# Designing a Three-Helix Minibinder Against a Predicted ATPase

## The target and its site

The target was a predicted ATPase from Alphaproteobacteria, and the sequence used may be one domain of it. Its glycine-rich stretch ending in K15 and S16 matches the P-loop, a motif that commonly grips the phosphates of a nucleotide.

Target sequence: MNRFVVISGCSGGGKSTLLAELAARGHAVVEEPGRRIVKEEVEGKGAALPWVDLAAFARRAIDMAIADRALAAANDGWTFFDRGLIDAATALEQATGETVAARLNASHPYHARVFMTPPWPEIYIGDAERRHSLNTAVAEYDRLTAAYPALGYEVIPLPKAPVGERADFVLDTLRMEG

The site was mixed. W51, L54 and F57 offered a greasy surface, with V38 and V42 nearby. K15, R35, K39 and R83 brought positive charge, but E31, E32, E43 and D82 lay among them. Q94, H132, S133, T136, E140 and R143 made a more polar border.

The binder was a 68-residue minibinder of three helices, with helices 1 and 2 supplying most of the contacts.

Starting design: MESKEERREEVLREFMEAYRRLLERLNSSENGDPADQAAASYMLSIATEYFAEENPEEWREFEEELSQ

Predicted starting complex, target first:
Amino acid sequence: MNRFVVISGCSGGGKSTLLAELAARGHAVVEEPGRRIVKEEVEGKGAALPWVDLAAFARRAIDMAIADRALAAANDGWTFFDRGLIDAATALEQATGETVAARLNASHPYHARVFMTPPWPEIYIGDAERRHSLNTAVAEYDRLTAAYPALGYEVIPLPKAPVGERADFVLDTLRMEG
Amino acid sequence: MESKEERREEVLREFMEAYRRLLERLNSSENGDPADQAAASYMLSIATEYFAEENPEEWREFEEELSQ
Repeated sequence: MNRFVVISGCSGGGKSTLLAELAARGHAVVEEPGRRIVKEEVEGKGAALPWVDLAAFARRAIDMAIADRALAAANDGWTFFDRGLIDAATALEQATGETVAARLNASHPYHARVFMTPPWPEIYIGDAERRHSLNTAVAEYDRLTAAYPALGYEVIPLPKAPVGERADFVLDTLRMEG
Repeated sequence: MESKEERREEVLREFMEAYRRLLERLNSSENGDPADQAAASYMLSIATEYFAEENPEEWREFEEELSQ
């Protein structure tokens, strides 16, 4: 049984909070490659920032995701990935027209079930939150919920619920094996 | 003389400009360019998790501008 579980979905849907809760419960978690790359590039030359060179960004994210999986092999139990190889590979395909995701997935599979944070309009409601941010989140979610099943994964939307219930849902789903 | 904070503010401004242009392209097209959608997804993730924490006032102002 593959113990590498991807949690993906739209930004602003509570993904980071869920990963933090899973870590607080003692599970291994891996920070999103994209965030780590931006952090490095903001303090560096910036050549691989996604608005500068999306393909370079995606290639670095792919390399980082592969390295993350290799390091996680030493973990016992579940390892939860805040996005993963497929998120980065599909971004590269969209940026370049290359076809890489199927090959990379075949060599670096994750657990068959991928959990997705859906767009959550109620969370986006605030003084600064606006329709364009929600539209982008919906587009991101639609893209990911098409990409993962095309590679054989089962996409499981997370309930729009407090983080404790979301973490329970994830762990209960994995325990049921089915 | 430039501090790390001044350089970070410059990169933030460059990000905001790039993101605004990207959203304008996406909003003006029925289907949107897939490469633009992929870039927007990573930019939104970055903004909500990095810049919103590091520069909350500037981020809030930027979001208000995007709603214009």

No assay was run: the structures were computed, and so was every effect on binding. Each mutant was compared with the template, the best design so far, and its edits were kept only if it was predicted to improve on that template.

## L22F, A47M, E54N and S67N

This mutant placed L22F in helix 1, A47M and E54N in helix 2, and S67N in helix 3. Against the target, it was predicted to perform better than the template, so all four edits were carried forward.

L22 and A47 had made no steady contact. F22 now lay against W51 and L54, and M47 also met W51. S67 had only touched R130, whereas N67 hydrogen-bonded to H132 and to the backbone of E129. N54, like E54 before it, met nothing. Larger greasy side chains probably suited the tryptophan surface, but the whole pose shifted, and the edits' shares cannot be separated.

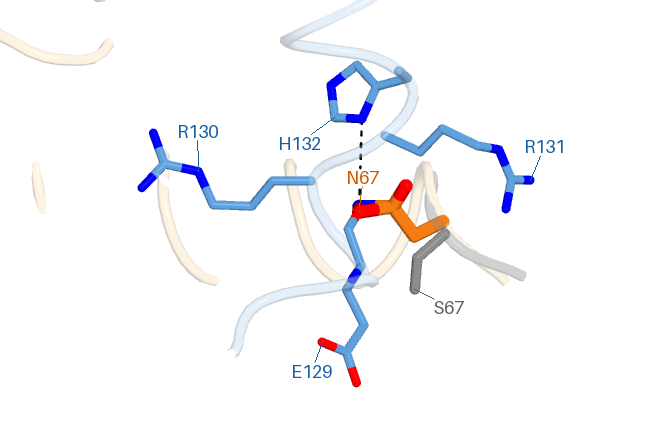
S67N in close-up, with the old side chain gray, the new one orange, and target residues E129, R130, R131 and H132 blue. In every panel, a dashed line is a polar contact in that particular model; the text follows the consensus of the predictions, so the two can differ.

## F15L and N54E

F15L changed the middle of helix 1, and N54E restored the starting residue near the end of helix 2. Judged against the template, this mutant's modelled hold on the target was firmer, and both edits were kept.

F15 had rested on W51 alone; L15 reached both W51 and V38. N54 had been idle, while E54 formed a salt bridge with K39, despite having E31 and E43 close by. The new charge pairing may have helped, though F22 lost its contact with W51 and E49 its salt bridge with R35.

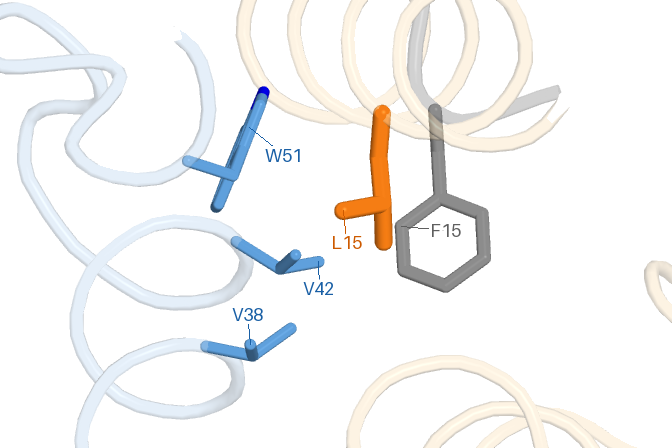
F15L beside target residues V38, V42 and W51.

## V11I and Y42F

One edit fell in each of the two main helices: V11I in helix 1 and Y42F in helix 2. Predicted affinity for the target fell far below the template's, and neither edit was kept.

V11 had touched V42, G46, L49 and W51, but I11 kept only V42. Y42 had sat among F57, D87, A88, A91 and R143, with its own backbone hydrogen-bonded to E140. F42 kept the greasy neighbors and gained L54, but lost D87, A88 and the backbone bond. The missing hydroxyl may have cost contact at that polar edge, but the two edits were not tested apart.

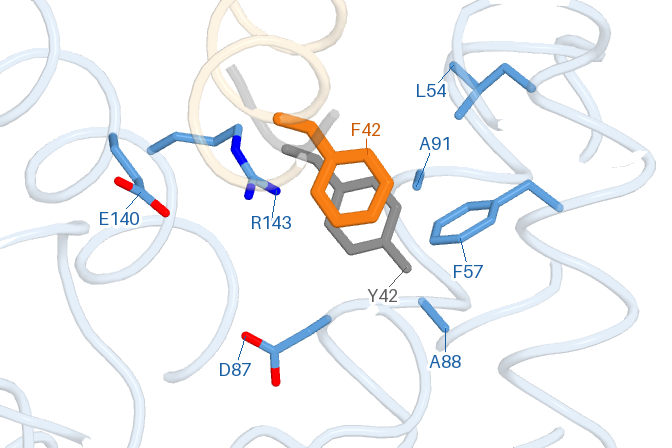
Y42F among target residues L54, F57, D87, A88, A91, E140 and R143.

## L26Y, D36H and M47F

L26Y sat late in helix 1, while D36H and M47F were in helix 2. With these edits, the complex was predicted to be less stable than the template's, which therefore stood unchanged.

Little at the edited positions accounted for this. Y26 touched T136 and A139 just as L26 had, H36 stayed as marginal near Q94 as D36, and F47 kept W51 while adding V38. Elsewhere, R7 lost a hydrogen bond to the backbone of K45, and V11 lost G46. The contacts do not explain the result well.

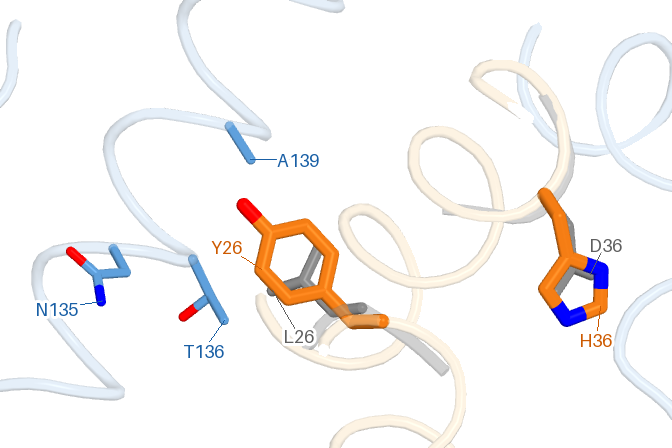
L26Y and D36H near target residues N135, T136 and A139.

## F22N, L44F and E49K

F22N changed helix 1, and L44F and E49K changed helix 2. Against the target, this mutant was predicted to perform far worse than the template, and it was dropped.

E49 had formed salt bridges with K15 and R83. K49 faced K15 with a like charge and paired with D82 instead. N22 lost the contact that F22 had made with L54, while F44 stayed on T136 as L44 had. Reversing the charge at 49 was a likely cause, but the loss of a greasy side chain at 22 came with it.

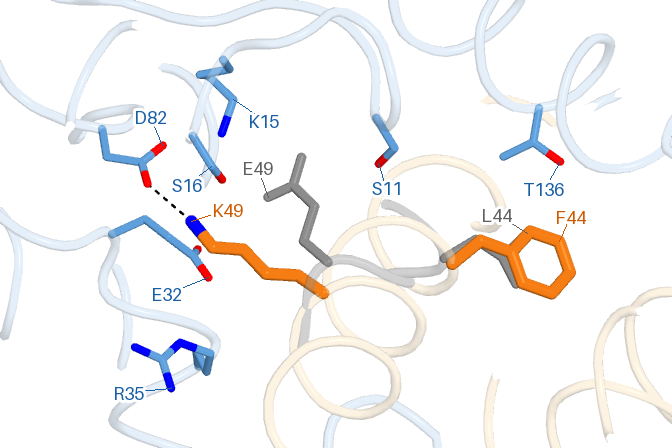
L44F and E49K, with target residues S11, K15, S16, E32, R35, D82 and T136.

## L23K and S45G

L23K was in helix 1 and S45G in the middle of helix 2. The mutant's predicted hold on the target was far looser than the template's, so L23 and S45 stayed.

K23 actually gained a hydrogen bond to H132, where L23 had only grazed T136. S45 had hydrogen-bonded to R83 and rested against E140; G45 kept no more than marginal contact with either. Glycine has no side chain with which to replace those interactions, which may explain part of the loss.

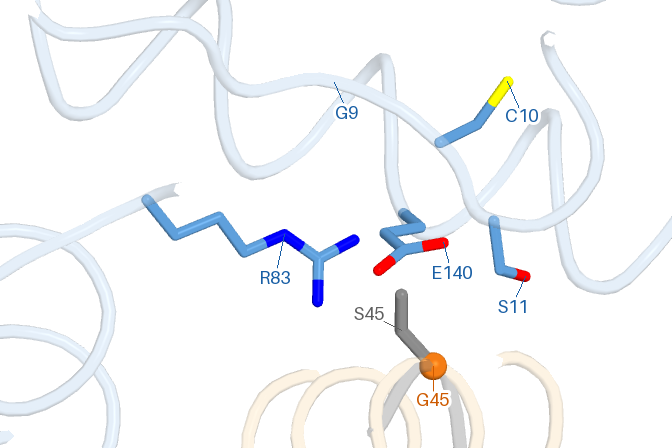
S45G near target residues G9, C10, S11, R83 and E140.

## E24A, N55L and E63Q

E24A lay in helix 1, N55L in the loop after helix 2, and E63Q in helix 3. Predicted affinity for the target rose above the template's, and all three edits entered the new template.

Neither residue 24 nor residue 55 touched the target before or after. E63 had hovered near E129 and S133, and Q63 hydrogen-bonded to S133. Removing a negative charge close to E129 may have helped. The gain cannot be pinned on that edit, since the other two may have acted within the binder itself.

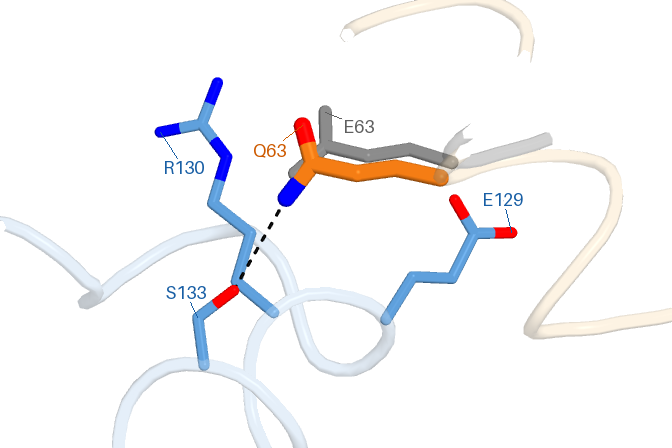
E63Q beside target residues E129, R130 and S133.

## I46V, T48S and E49K

These three edits were neighbors in helix 2. The complex was predicted to be far less stable than the template's, and none of them was retained.

In the template, I46 touched G34 and F57, T48 touched S11, and E49 held its salt bridges to K15 and R83. The model settled on no reliable arrangement for the mutant, so its new contacts cannot be read. Putting a positive charge at 49, opposite K15 and R83, is a plausible cause, but the two milder trims were present as well.

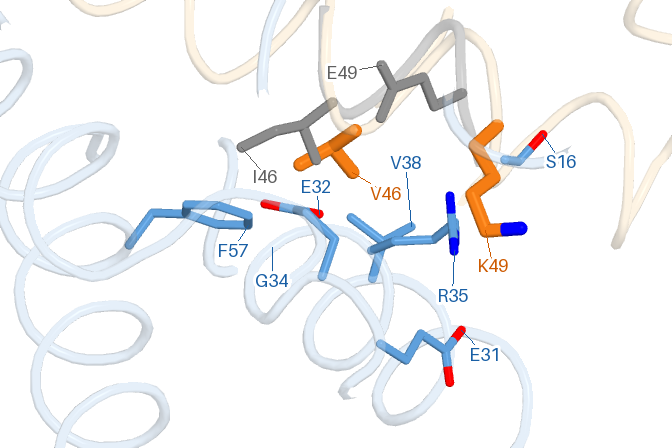
I46V and E49K laid onto the earlier design's pose, with target residues S16, E31, E32, G34, R35, V38 and F57.

## R8F, V11A and E53A

R8F and V11A were one turn apart in helix 1, and E53A was near the end of helix 2. Against the target, the mutant was predicted to perform far worse than the template, which was left as it was.

F8 settled on V42, which R8 had only grazed. V11 had reached V42, L49 and W51, but A11 kept V42 alone. E53 had hydrogen-bonded to S16 and lain along R35, and A53 lost nearly all of this. Alanine was probably too small to fill either place, and the extra contact from F8 did not make up for it.

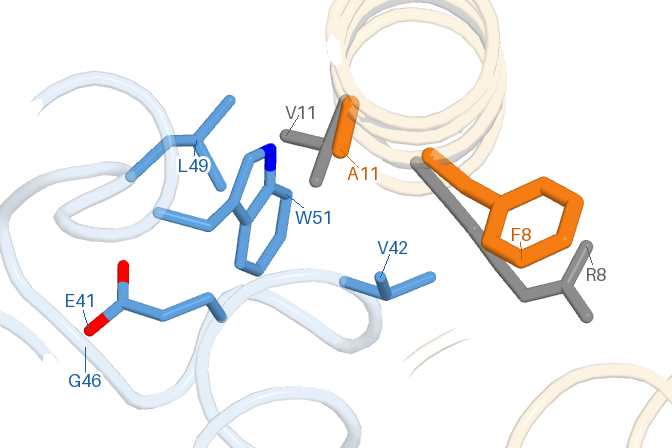
R8F and V11A near target residues E41, V42, G46, L49 and W51.

## R7F, A38H and L66H

This mutant carried one edit per helix: R7F, A38H and L66H, in order. Its modelled hold on the target was far looser than the template's, and the edits were discarded.

R7 had hydrogen-bonded to the backbone of G46, while F7 touched nothing. H38 exchanged A38's contact with Q94 for one with A139, and H66 lost the slight contact L66 had with H132. Phenylalanine has no polar group to replace arginine's hydrogen bond, which may account for some of the drop.

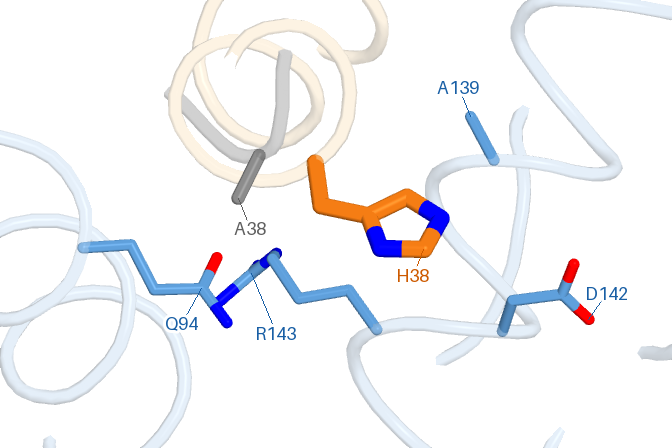
A38H near target residues Q94, A139, D142 and R143.

## L12K, A35I and M43R

L12K was in helix 1, and A35I and M43R were in helix 2. Predicted affinity for the target fell below the template's, so the template did not change.

L12 had covered V42, but K12 touched nothing. M43 had lain across W51, L54 and F57; R43 kept L54, lost the two aromatic residues, and bonded to the backbone of P50. I35 made firmer contact with Q94 than A35 had. Charged side chains were probably a poor exchange for greasy ones on this surface.

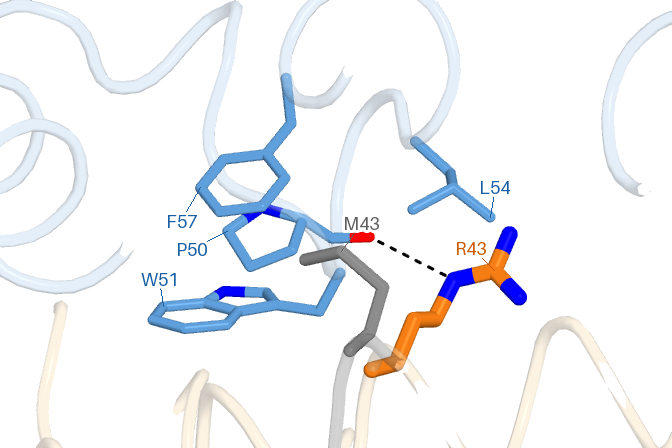
M43R over target residues P50, W51, L54 and F57.

## E49H, L66S and N67S

E49H changed helix 2, while L66S and N67S changed the end of helix 3. The complex was predicted to be far less stable than the template's, and all three edits were rejected.

H49 hydrogen-bonded to S16 and touched R35, but E49's salt bridges to K15 and R83 were gone. S67 moved to D127, giving up N67's contact with E129 and its hydrogen bond to H132. S66 made no contact. Losing the negative charge at 49 likely mattered, though the pose also shifted.

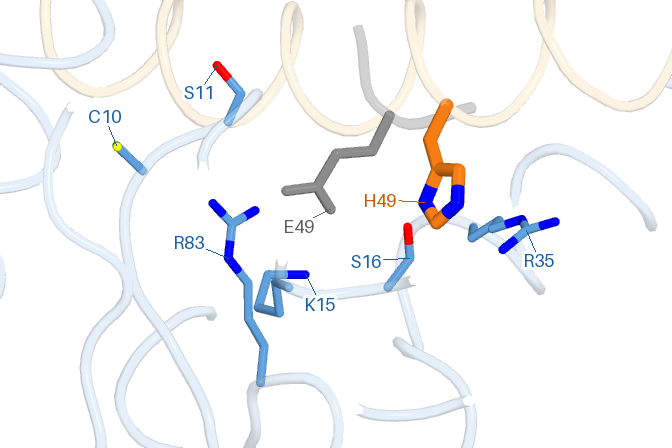
E49H near target residues C10, S11, K15, S16, R35 and R83.

## E14R, F22Y and A35D

E14R and F22Y were in helix 1, and A35D was near the start of helix 2. Against the target, this mutant was predicted to perform better than the template, and its three edits were carried forward.

R14 stayed against L49, as E14 had. Y22 kept its ring near L54 and added a hydrogen bond to the backbone of W51. D35 made steadier contact with Q94 than A35 had. Tyrosine's mix of ring and hydroxyl plausibly suited position 22, but this mutant alone could not show which edit mattered.

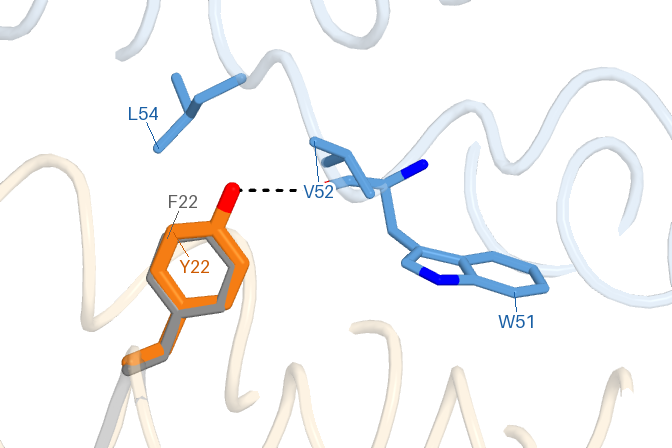
F22Y beside target residues W51, V52 and L54.

## N27E and A38G

N27E was near the end of helix 1, and A38G was in helix 2. The predicted hold on the target was looser than the template's, so N27 and A38 remained.

E27 exchanged N27's hydrogen bond to N135 for one to H132. A38 had touched Q94 and R143, and G38 was left with only marginal contact. E54 gained a salt bridge with R35, yet the prediction still worsened. Removing even alanine's small side chain may have weakened this edge.

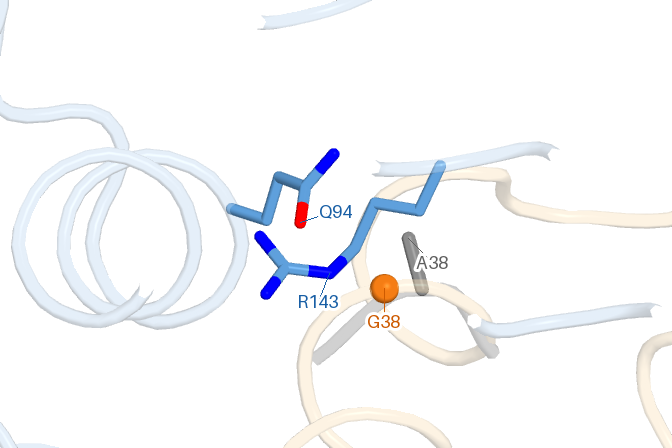
A38G near target residues Q94 and R143.

## Y22F, A38G and S45V

Y22F was in helix 1, with A38G and S45V in helix 2. Predicted affinity for the target dropped far below the template's, and the mutant was set aside.

F22 still met L54 but lost the hydrogen bond to the backbone of W51. G38 again gave up firm contact with Q94 and R143. V45 touched S11, T136 and E140, where S45 had touched only E140. Loss of the tyrosine hydroxyl was one plausible cause among the three edits.

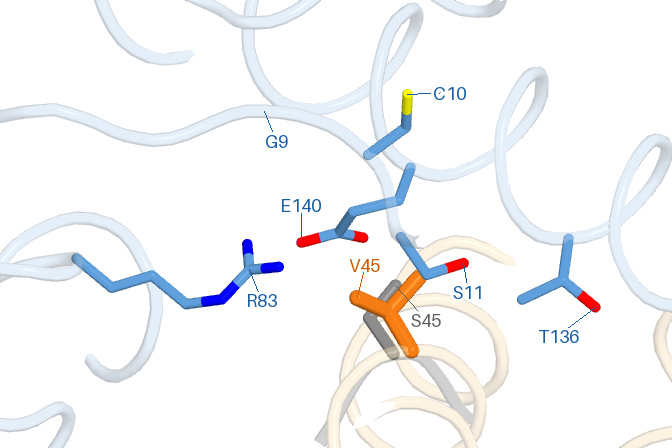
S45V near target residues G9, C10, S11, R83, T136 and E140.

## R21E, A38G, M43A and S45V

R21E was in helix 1, and A38G, M43A and S45V were in helix 2. The complex was predicted to be far less stable than the template's, and no edit was kept.

M43 had covered W51, L54 and F57, but A43 retained only L54. R21's slight contact with V52 disappeared, G38 was again marginal, and V45 stayed on E140. Alanine was probably too short to cover the aromatic surface, though four edits were acting together.

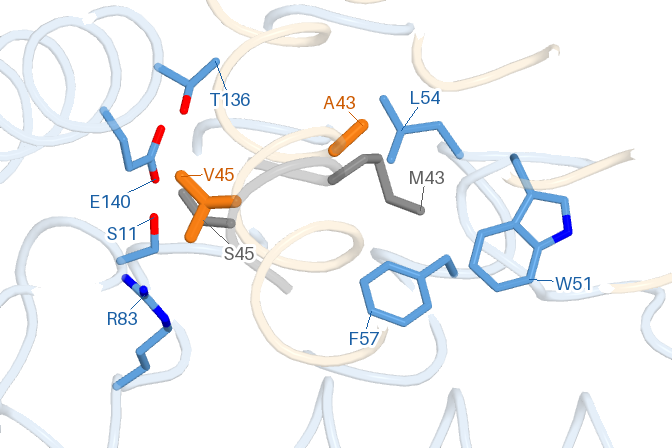
M43A and S45V, with target residues S11, W51, L54, F57, R83, T136 and E140.

## A38G and S45V

This mutant carried only the two helix 2 edits, A38G and S45V. Against the target, it was predicted to perform worse than the template, which kept A38 and S45.

G38 lost firm contact with Q94 and R143, while V45 added S11 and T136. More contact at 45 therefore did not bring a predicted gain. The pair also served as a control: adding Y22F to it had turned a plain predicted loss into a large one, which isolates a cost of removing the hydroxyl at 22.

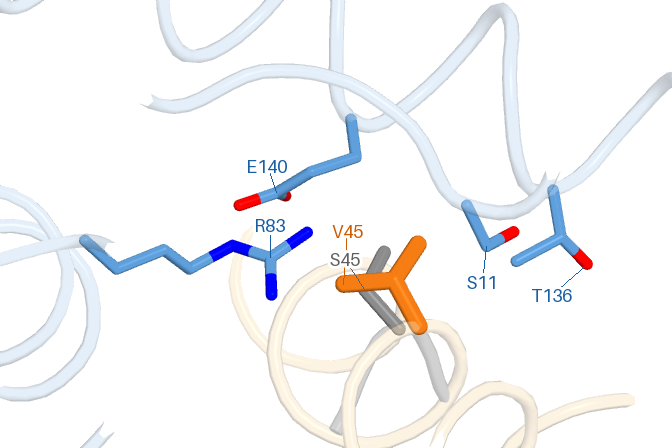
S45V near target residues S11, R83, T136 and E140.

## The resulting design

The best design overall was the template that had gained E14R, F22Y and A35D. It was predicted to bind far better than the starting design.

Final design: MESKEERREEVLRRLMEAYRRYLARLNSSENGDPDDQAAASYMLSIMTEYFAEELPEEWREFQEELNQ

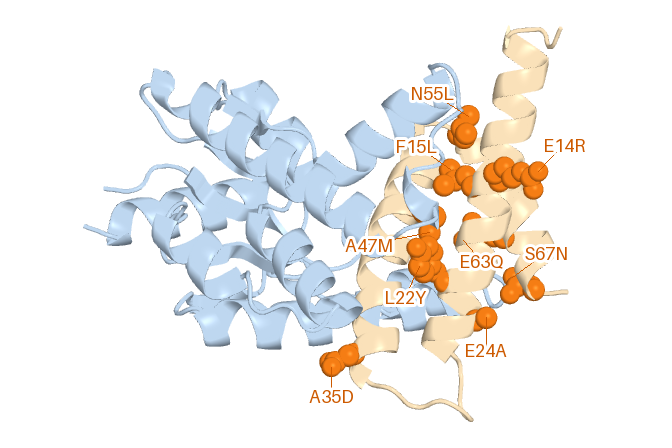
The whole final complex, with the target pale blue, the binder pale orange, and the side chains that differ from the start shown as orange spheres.

## What this target wants from a binder

The predictions favored a greasy core facing W51, L54, F57, V38 and V42. V11, L12, L15 and M43 supplied it. Shortening, enlarging or charging these residues accompanied predicted losses wherever it was tried, except for F15L, which arrived with a gain. Position 22 favored an aromatic ring with a hydroxyl, and this is the best-isolated lesson here.

Around that core, the predictions favored negative charge facing the target's basic residues: E49 toward K15 and R83, and E54 toward K39. Lysine or histidine at 49 appeared only in mutants with large predicted losses, always alongside other edits. E53, near S16 and R35, also seemed worth keeping.

At the polar border, Q63 and N67 suited S133, E129 and H132. A38 and S45 were best left alone, since glycine at either position, and valine at 45, appeared only in mutants predicted to be worse. The main things to avoid were positive charge at 49, charged residues at 12 and 43, and cutting back the side chains that cover W51. Most edits were tested in groups, so these remain leanings of the model, not settled rules.